Sequence changes in a three-helix minibinder against the endoribonuclease YbeY

The target is YbeY from Riesia, a bacterial endoribonuclease known for its part in ribosomal RNA maturation; the chain used here may be one domain of the protein. The binder is a minibinder of 71 residues. Every structure and every outcome below is computed: the effect of each change is inferred from how a structure prediction model judges the interface, and nothing is measured.

Target sequence: MKVYLSNIYRVSPEFIGFLNRKRFIKWIDRVLSYFSSEKEISIYIASLEEMRTLNRLYRGRDYPTNVLSFSSNDMRGFNFSFLGDLIICHEILKKEAKNQRKSIDSHWAHIIIHGCLHLLGIHHQNEIDLKKMESMEIKILKRLGYPNPFY

Starting design: MSMRERVREALREFRREIERMRDGVDAEALRRVYRRLERLVEAVGDPDLRAILIRAEMAYNSGRSYAERQQ

Computed backbone of the complex, before any changes:
Amino acid sequence: MKVYLSNIYRVSPEFIGFLNRKRFIKWIDRVLSYFSSEKEISIYIASLEEMRTLNRLYRGRDYPTNVLSFSSNDMRGFNFSFLGDLIICHEILKKEAKNQRKSIDSHWAHIIIHGCLHLLGIHHQNEIDLKKMESMEIKILKRLGYPNPFY
Amino acid sequence: MSMRERVREALREFRREIERMRDGVDAEALRRVYRRLERLVEAVGDPDLRAILIRAEMAYNSGRSYAERQQ
């Protein structure tokens, strides 16, 4: 499993220690334990302004969001093991964790797991798929020692 | 063509070149080019160019990962 961190400079000094490769690998490996061989994911941690601009340019929405996923389009002939990219806004995750009364650690774990499932092609386009995805998220988080995020 | 537009086109071409180059990619040379573009983008200060640069770096990481596995 390879994780690429492109821009960690945008976080506060106390959070820099939180965002390390080993922590991301632990979360991603738990998701991938349900699937075959090694996969690679790139993670970029964006500021609010970077996320708003990315969301506007690539999704047509002029406001920041917590995570954007870019699946490996059909670069299959290029890099079959590469699942894609996650762009995550730490500032939004901090606000969400506070508002939902969750630890920042558990909320980051949930957002990473959610993003990985999206890159694997698991979507929540209807209520049945949503419940299946949420059930997988709960199981994976529980195995990592985190509470159910939907309570 | 303005400096902003020239940088925008350079970033898009850099991304296209990375996506085309699966074999024999000189990762250090591409990293040097990326760092020069990053400095230019920051000097111009255009957020749209910054977003395009982020996507170009992510494409670079994908291409580098492929090249490493071929070795």
């Amino acid at each position: 499993m390879k994780v690429y961190l492109s821009n960690i400079y945008r976080v506060s000094p106390e959070f820099i220690g939180f965002l390390n490769r080993k922590r991301f690998i632990k979360w991603i490996d738990r998701v991938l334990s349900y699937f075959s061989s090694e996969k690679e994911i790139s993670i970029y941690i964006a500021s609010l302004e970077e996320m708003r601009t990315l969301n506007r340019l690539y999704r047509g929405r002029d406001y920041p969001t917590n995570v954007l996923s870019f699946s490996s389009n059909d670069m299959r002939g290029f890099n079959f093991s590469f699942l894609g990219d996650l762009i995550i806004c730490h500032e939004i995750l901090k606000k969400e964790a506070k508002n939902q009364r969750k630890s920042i650690d558990s909320h980051w774990a949930h957002i990473i797991i959610h993003g990985c499932l999206h890159l694997l092609g698991i979507h929540h386009q209807n209520e049945i798929d949503l419940k299946k995805m949420e059930s997988m998220e709960i199981k994976i988080l529980k195995r990592l020692g985190y509470p159910n995020p939907f309570y | 063509m303005s400096m902003r537009e020239r940088v925008r086109e350079a970033l898009r071409e850099f991304r296209r070149e990375i996506e085309r180059m699966r074999d024999g990619v000189d990762a250090e040379a591409l990293r040097r080019v990326y760092r020069r573009l990053e400095r230019l983008v920051e000097a111009v200060g255009d957020p749209d160019l910054r977003a395009i640069l982020i996507r170009a770096e992510m494409a670079y990481n994908s291409g580098r990962s492929y090249a490493e596995r071929q070795q």

The starting design folds into three helices, and helix 3 does most of the work at the interface. Near its beginning, Asp48 forms a salt bridge with target Arg56 and packs on target Leu57, while Arg50 pairs with target Glu50 but also lies near the like charge of target Arg10. Ala51 sits against target Thr53 and Leu54. Further along, Ile54 and Met58 pack on a largely nonpolar patch that includes target Tyr44 and, for Met58, Ile87. Arg55 lies against target Leu54, Tyr58 and Phe70 and forms a salt bridge with Asp85. Towards the end of the helix, Ser62 touches target Phe82, Ser65 hydrogen-bonds to target Glu40, Tyr66 packs on target Phe78 and Asn79, and Arg69 forms a salt bridge with Glu40. Helix 1 adds Arg22, which packs on target Phe78. Each mutant below is compared with the best design so far, which at first is this one.

Variant Glu57Asp and Arg64Lys on the binder: predicted affinity is strongly decreased relative to the best design so far, which stays as it was. Both residues are on helix 3. Glu57 only grazes target Tyr44, and Arg64 has no steady contact with the target. Both changes keep the charge, yet the model can no longer place the binder with confidence. The contacts do not explain so large a loss, and the two changes are not separated.

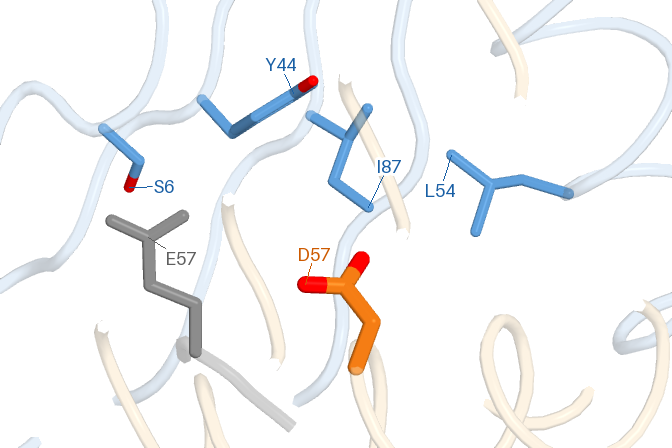
Close-up of Glu57Asp, laid onto the earlier design's pose, with the old side chain in gray, the new one in orange and target residues Ser6, Tyr44, Leu54 and Ile87 in blue. The close-ups each come from a single predicted structure, whose polar contacts are dashed; the text counts only contacts that most of the models share.

The binder with Pro47Val and Ala51Lys is, by prediction, a much weaker hit than the best design so far, and it is not carried forward. Pro47 makes slight contact with target Thr53 at the start of helix 3, and Ala51 packs on target Thr53 and Leu54. With both changes the predicted placement becomes unreliable. A long, charged lysine probably suits the small space beside Leu54 poorly, though the valine may share in the loss.

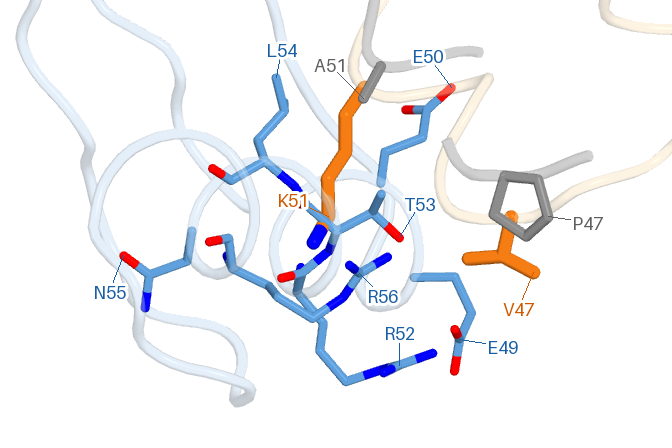
Close-up of Ala51Lys and Pro47Val, laid onto the earlier design's pose, with target residues including Thr53, Leu54 and Arg56.

Val25Ile and Arg35Glu together seem to enhance predicted affinity by a large margin, and this mutant becomes the best design so far. Residue 25 is in a loop and residue 35 on helix 2, and neither has a steady contact with the target before or after. The first change adds a little nonpolar bulk and the second reverses a charge. The gain may come from the binder's own fold, but the contacts do not show it, nor which change matters.

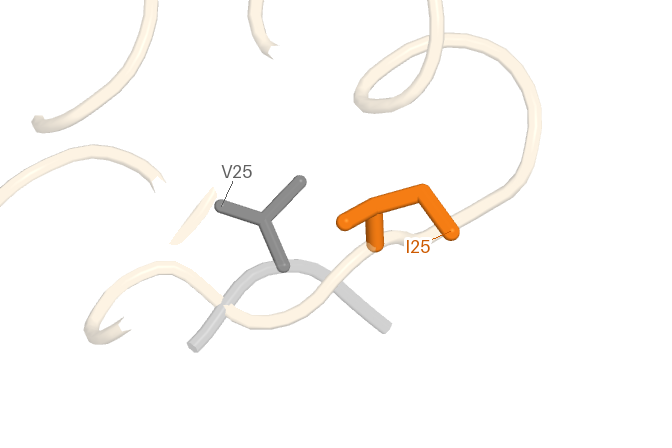
Close-up of Val25Ile, with the old binder laid onto the new pose; no target residue is close enough to be drawn.

Once the Tyr66Phe variant is adopted, the binder is predicted to bind the target far more loosely, so Tyr66 is kept. The residue is near the end of helix 3, and its ring packs on target Phe78 and Asn79 both before and after the change. Ser65 next to it even gains a hydrogen bond to target Tyr4. What the side chain itself loses is its hydroxyl group, so a polar role for that group is the likeliest reason, although the packing contacts alone do not reveal one.

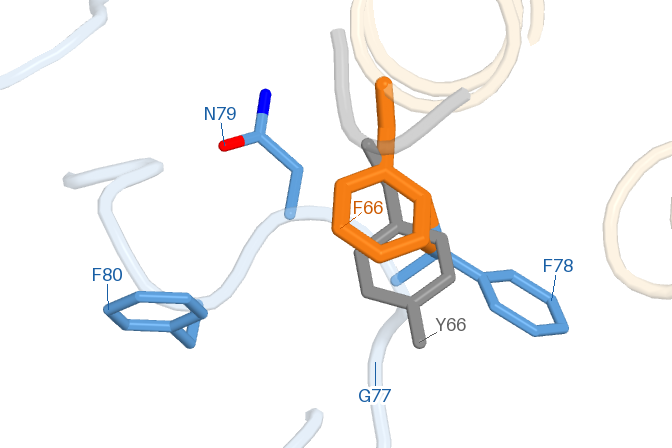
Close-up of Tyr66Phe, with target residues Gly77, Phe78, Asn79 and Phe80.

As a result of Glu19Lys and Gln70Arg, predicted affinity plainly increases, and the mutant is the new best design so far. Residue 19 is on helix 1 and residue 70 at the end of helix 3. Neither has a steady contact with the target in either version, and the hydrogen bond from Ser65 to target Glu40 is lost. Both changes make the binder more positive, which may help near acidic parts of the target, but no listed contact confirms this and the two are not tested apart.

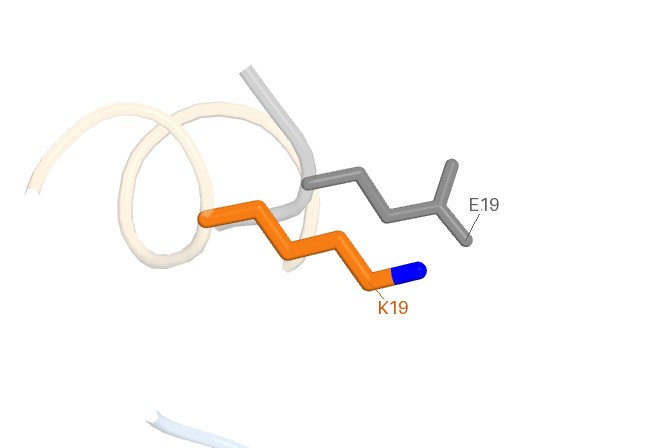
Close-up of Glu19Lys; no target residue is close enough to be drawn.

Variant Asn61Ser on the binder: affinity is predicted to be greatly decreased relative to the best design so far, and Asn61 stays. In the middle of helix 3, Asn61 both hydrogen-bonds to target Asn7 and packs against it. With serine there, the model finds no dependable placement for the binder. Serine is polar too but shorter, so it probably cannot replace both contacts at once.

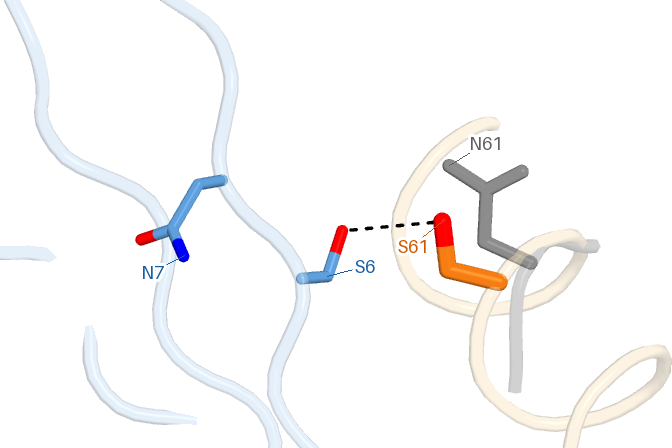
Close-up of Asn61Ser, with target residues Ser6 and Asn7.

The binder with Arg55Met is predicted to be a far weaker hit than the best design so far, and the change is dropped. Arg55, on helix 3, now lies against the rings of target Tyr58 and Phe70. Methionine could also pack on such rings, yet confidence in the predicted complex collapses. The side chain's positive charge is the clearest thing lost, so it probably matters here, in a region that also holds the acidic Asp85.

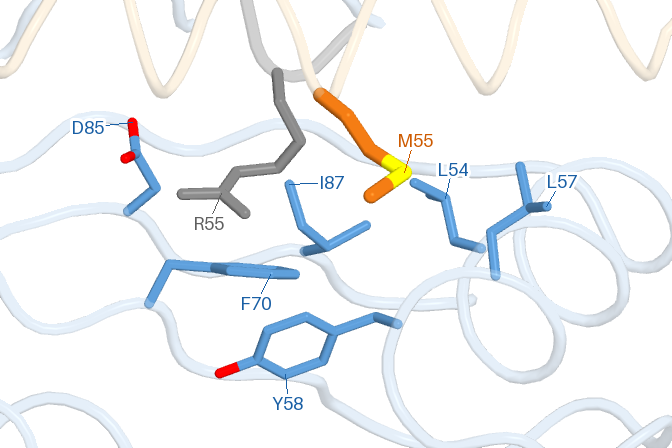
Close-up of Arg55Met, with target residues including Tyr58, Phe70 and Asp85.

Asp48Ser and Tyr66Arg together seem to diminish predicted affinity severely, and the best design so far is unchanged. Asp48 forms a salt bridge with target Arg56 and packs on Leu57, whereas Tyr66 has no steady contact with the target in the current model. The mutant has no reliable predicted placement. Serine carries no charge to pair with Arg56, which may account for part of the loss, but the arginine at 66 cannot be ruled out as a cause.

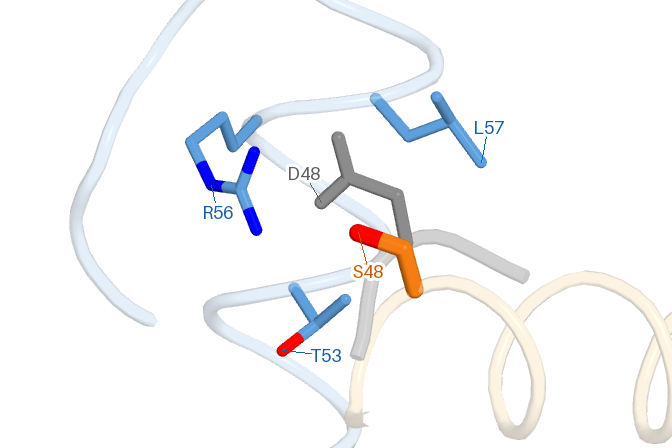
Close-up of Asp48Ser, with target residues Thr53, Arg56 and Leu57.

Once Ala51Phe and Ile54Leu are adopted, the binder is predicted to bind the target much more loosely, and neither change is kept. Ala51 packs on target Thr53 and Leu54, and Ile54, one turn further along helix 3, packs on Tyr44 and Glu50. The model loses its confident view of the complex. Phenylalanine is far larger than alanine and may not fit so close to the target, but the pair leaves the share of each change open.

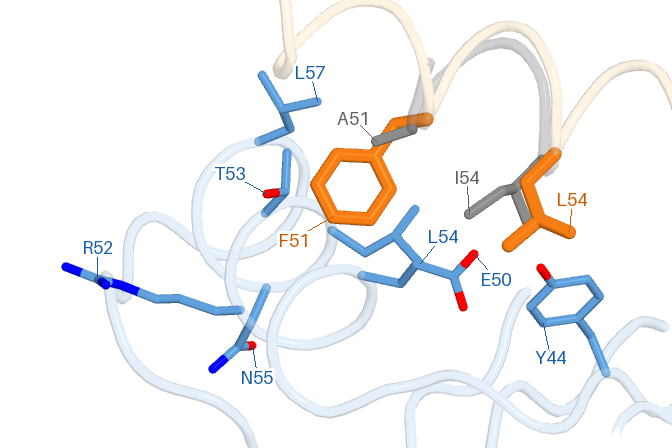
Close-up of Ala51Phe and Ile54Leu, laid onto the earlier design's pose, with target residues including Tyr44, Glu50, Thr53 and Leu54.

As a result of Ile52Leu and Met58Lys, predicted affinity decreases sharply, and the mutant is set aside. Ile52 makes only light contact with target Leu57 and Tyr58. Met58 is much more involved: its backbone hydrogen-bonds to target Asn7 and Arg76, and it packs on Asn7, Ser42, Ile43, Tyr44, Asp85 and Ile87. The binder's placement is no longer dependable. A charged lysine is probably a poor substitute among the nonpolar members of this group, though the two changes come together.

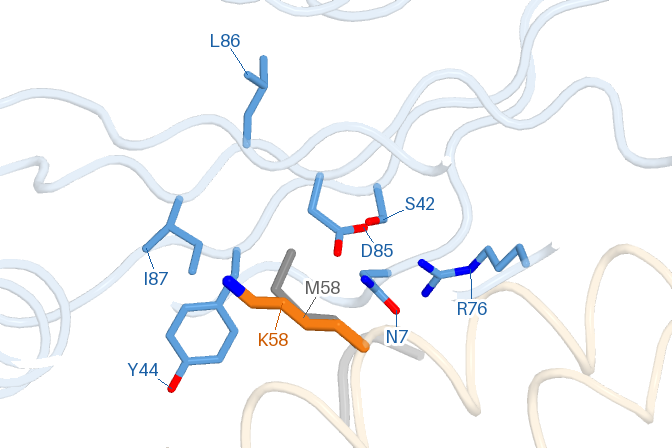
Close-up of Met58Lys, laid onto the earlier design's pose, with target residues including Asn7, Tyr44, Asp85 and Ile87.

Variant Glu35Arg and Tyr66Arg on the binder: predicted affinity is heavily decreased relative to the best design so far, which is retained. Glu35 has no steady contact with the target, and its change restores the arginine of the starting design. Arg66 brushes target Glu40 and Phe82, the binder shifts on the target, and Arg55 gains a salt bridge with Asp85. These new contacts evidently do not make up for what is lost, but the fault cannot be assigned to one position.

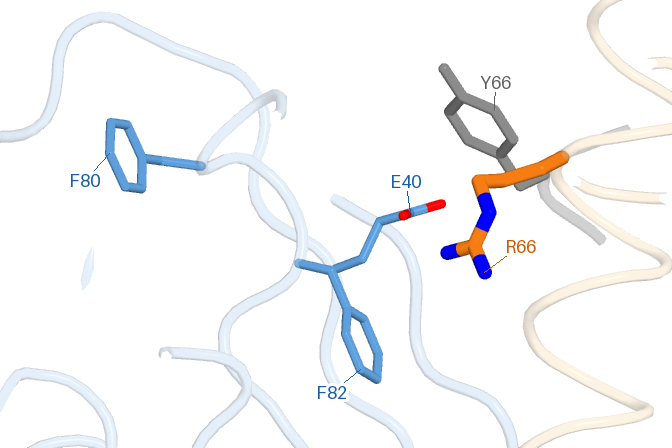
Close-up of Tyr66Arg, with target residues Glu40, Phe80 and Phe82.

The binder with Ile54Val and Asn61Ser is predicted to be a much weaker hit than the best design so far, and both original residues remain. Ile54 packs on target Tyr44 and Glu50, and Asn61 hydrogen-bonds to target Asn7 and packs on it. Again the model cannot settle the complex. Asn61Ser alone already has this effect, so it may be enough to explain the result, and the mutant says little about valine at 54.

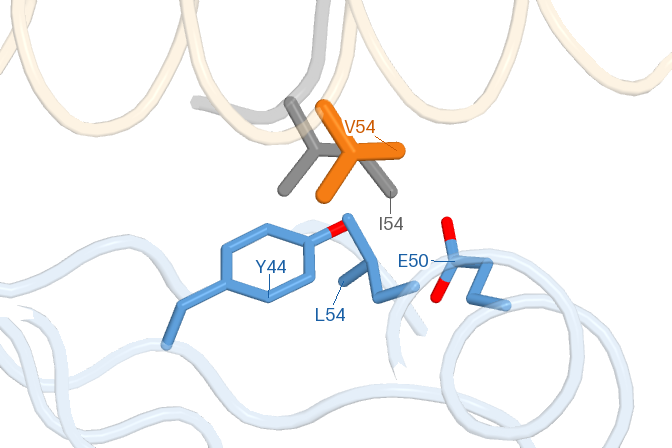
Close-up of Ile54Val, with target residues Tyr44, Glu50 and Leu54.

Arg55Gln and Glu57Asp together seem to diminish predicted affinity by a wide margin, and they are not carried forward. Arg55 packs on target Tyr58 and Phe70, while Glu57 only skims target Asn7 and Tyr44. No trustworthy placement results. Glutamine is polar but uncharged, so the outcome fits the inference from Arg55Met that the positive charge matters, although Glu57Asp may contribute.

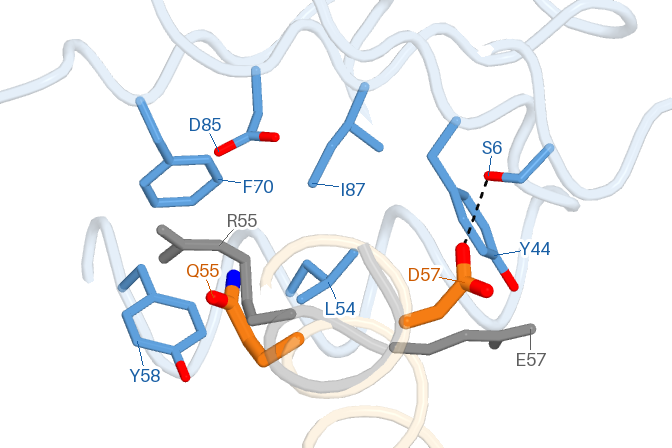
Close-up of Arg55Gln and Glu57Asp, with target residues including Tyr44, Tyr58, Phe70 and Asp85.

Once the Arg69Phe variant is adopted, the binder is predicted to bind the target far more loosely, so Arg69 is kept. Near the end of helix 3, Arg69 forms a salt bridge with target Glu40 and packs on Tyr4. Phe69 has no steady contact with the target. The binder shifts, Asn61 loses its hydrogen bond to Asn7, and Arg55 gains a salt bridge with Asp85. The likely reason is that phenylalanine has no charge with which to answer Glu40.

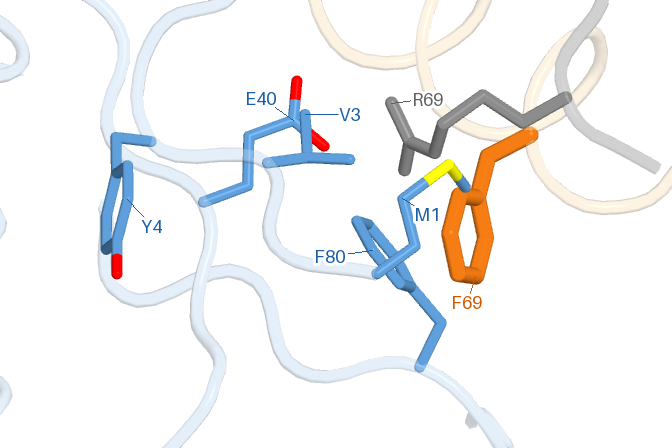
Close-up of Arg69Phe, with target residues including Tyr4 and Glu40.

As a result of Ile18Asn and Ser62Asp, predicted affinity falls by a large amount, and the best design so far stands. Ile18, on helix 1, packs on target Met75, and Ser62, on helix 3, hydrogen-bonds to target Ser6 and Arg76. The mutant's placement is uncertain throughout. Polar asparagine probably suits Met75 less well than isoleucine, but the effect of the new aspartate is not separated from it.

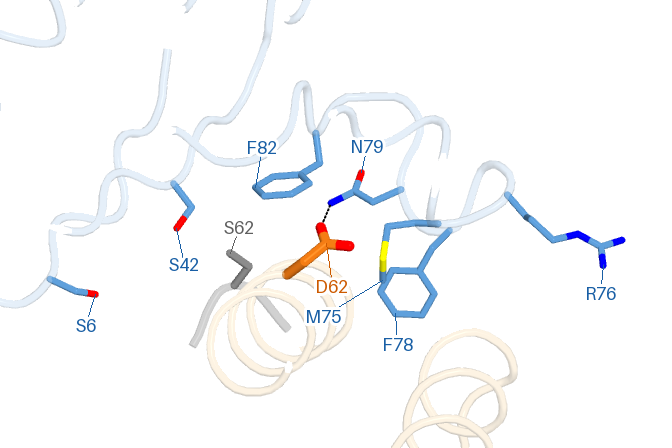
Close-up of Ser62Asp, with target residues including Ser6, Met75 and Arg76.

Variant Gly63Ala on the binder: predicted affinity is plainly increased relative to the best design so far, and the mutant takes its place. Residue 63 is within helix 3 but has no steady contact with the target before or after. Alanine favors a helix more than glycine does, so a firmer helix 3 is a reasonable inference, though the contacts themselves do not show it.

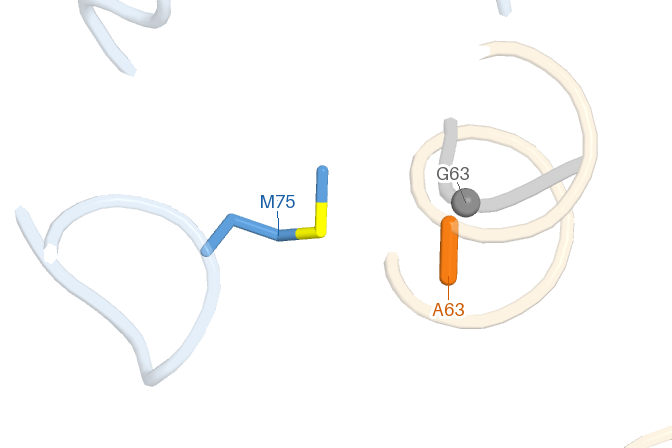
Close-up of Gly63Ala, with target residue Met75.

The binder with Ser62Ala is predicted to be a comparable hit to the best design so far, and Ser62 is retained. Serine hydrogen-bonds to target Ser6. Alanine gives up that bond but packs on target Met75 and Phe82, and Arg22 on helix 1 gains contact with Gly77. The new nonpolar contacts probably balance the lost polar one.

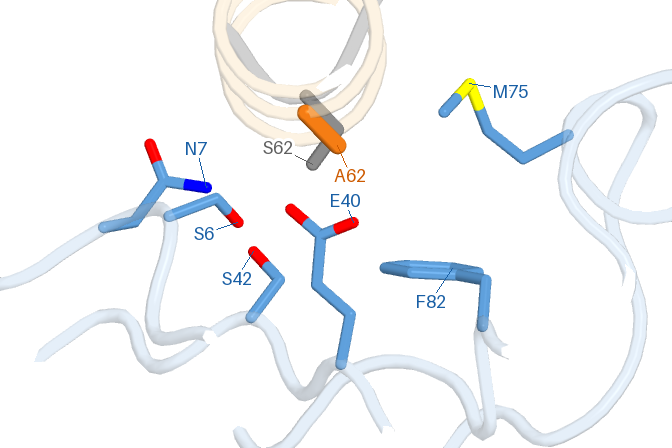
Close-up of Ser62Ala, with target residues including Ser6, Met75 and Phe82.

Ala51Leu and Arg55Trp together seem to diminish predicted affinity greatly, and neither is adopted. Ala51 packs on target Thr53 and Leu54, and Arg55 on Tyr58 and Phe70. The model gives no firm placement for the mutant. Tryptophan offers a large aromatic surface but no positive charge, and leucine is bulkier than alanine; either may be at fault.

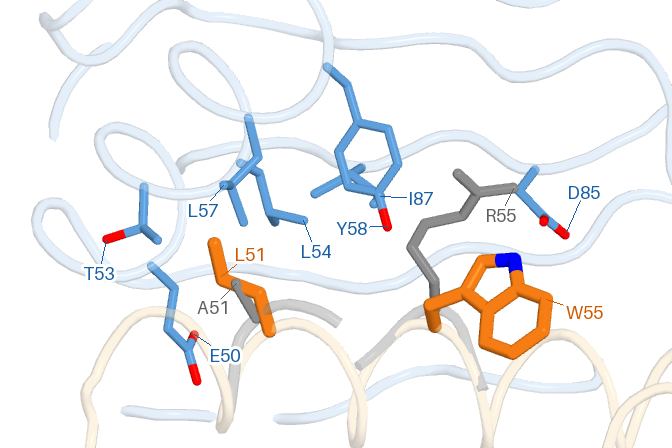
Close-up of Arg55Trp and Ala51Leu, laid onto the earlier design's pose, with target residues including Thr53, Leu54, Tyr58 and Asp85.

Once Ile54Ala and Tyr66Leu are adopted, the binder is predicted to bind the target much more loosely, and the best design so far is kept. Ile54 packs on target Tyr44 and Glu50. The side chain of Tyr66 now hydrogen-bonds to the backbone of target Phe78 and packs on Phe78 and Asn79. The predicted complex loses its definition. Alanine offers less nonpolar surface than isoleucine, and leucine has neither ring nor hydroxyl, so both changes plausibly cost something.

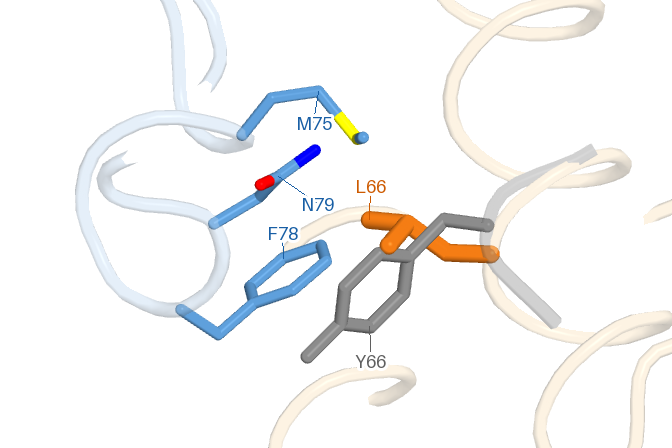
Close-up of Tyr66Leu, laid onto the earlier design's pose, with target residues Met75, Phe78 and Asn79.

The overall best is therefore the mutant that adds Gly63Ala to the four earlier changes Glu19Lys, Val25Ile, Arg35Glu and Gln70Arg. It is predicted to be far better than the starting design, and the model is confident of its interface.

Final design: MSMRERVREALREFRREIKRMRDGIDAEALRRVYERLERLVEAVGDPDLRAILIRAEMAYNSARSYAERRQ

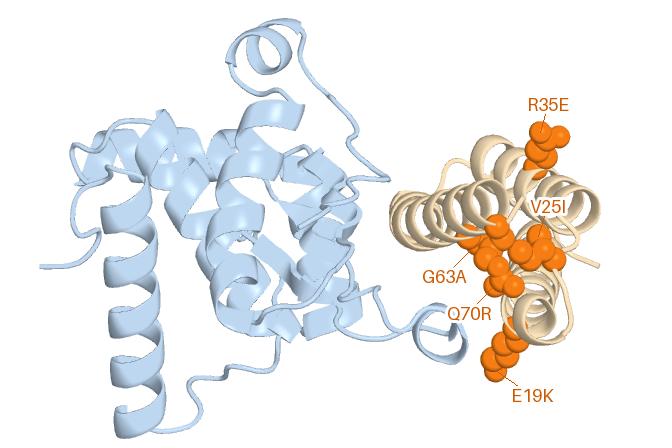
The whole final complex, with the target in pale blue, the binder in pale orange and the side chains that differ from the start as orange spheres.

The predictions favor a binder that presents one well-formed helix to this target and keeps its contact residues largely intact. The firmest lessons come from changes made alone. Position 55 favors arginine, set against target Tyr58 and Phe70; methionine fails there by itself, and glutamine and tryptophan fail in company. Position 61 favors asparagine, which serves target Asn7 better than the shorter serine. Position 66 favors tyrosine, with both its ring and its hydroxyl group, beside target Phe78 and Asn79; phenylalanine fails alone, and arginine and leucine fail in combinations. Position 69 favors a positive charge facing target Glu40.

Other positions carry more doubt, because their changes were tested only in pairs. The results are consistent with an acidic residue at 48 for target Arg56, a small one at 51 beside Thr53 and Leu54, isoleucine at 54 against Tyr44, and a nonpolar side chain at 58 among Ile43, Tyr44 and Ile87. Position 62 is more forgiving, since serine and alanine are predicted to do about equally well.

What the predictions advise against is removing charge at 55 or 69, shortening Asn61, or stripping the hydroxyl group from Tyr66; bulk or charge at 51 and charge at 58 also look unwise. All the predicted gains come from positions without steady target contacts when they were changed, so residues outside the interface deserve attention too, even where the contacts cannot say why they help.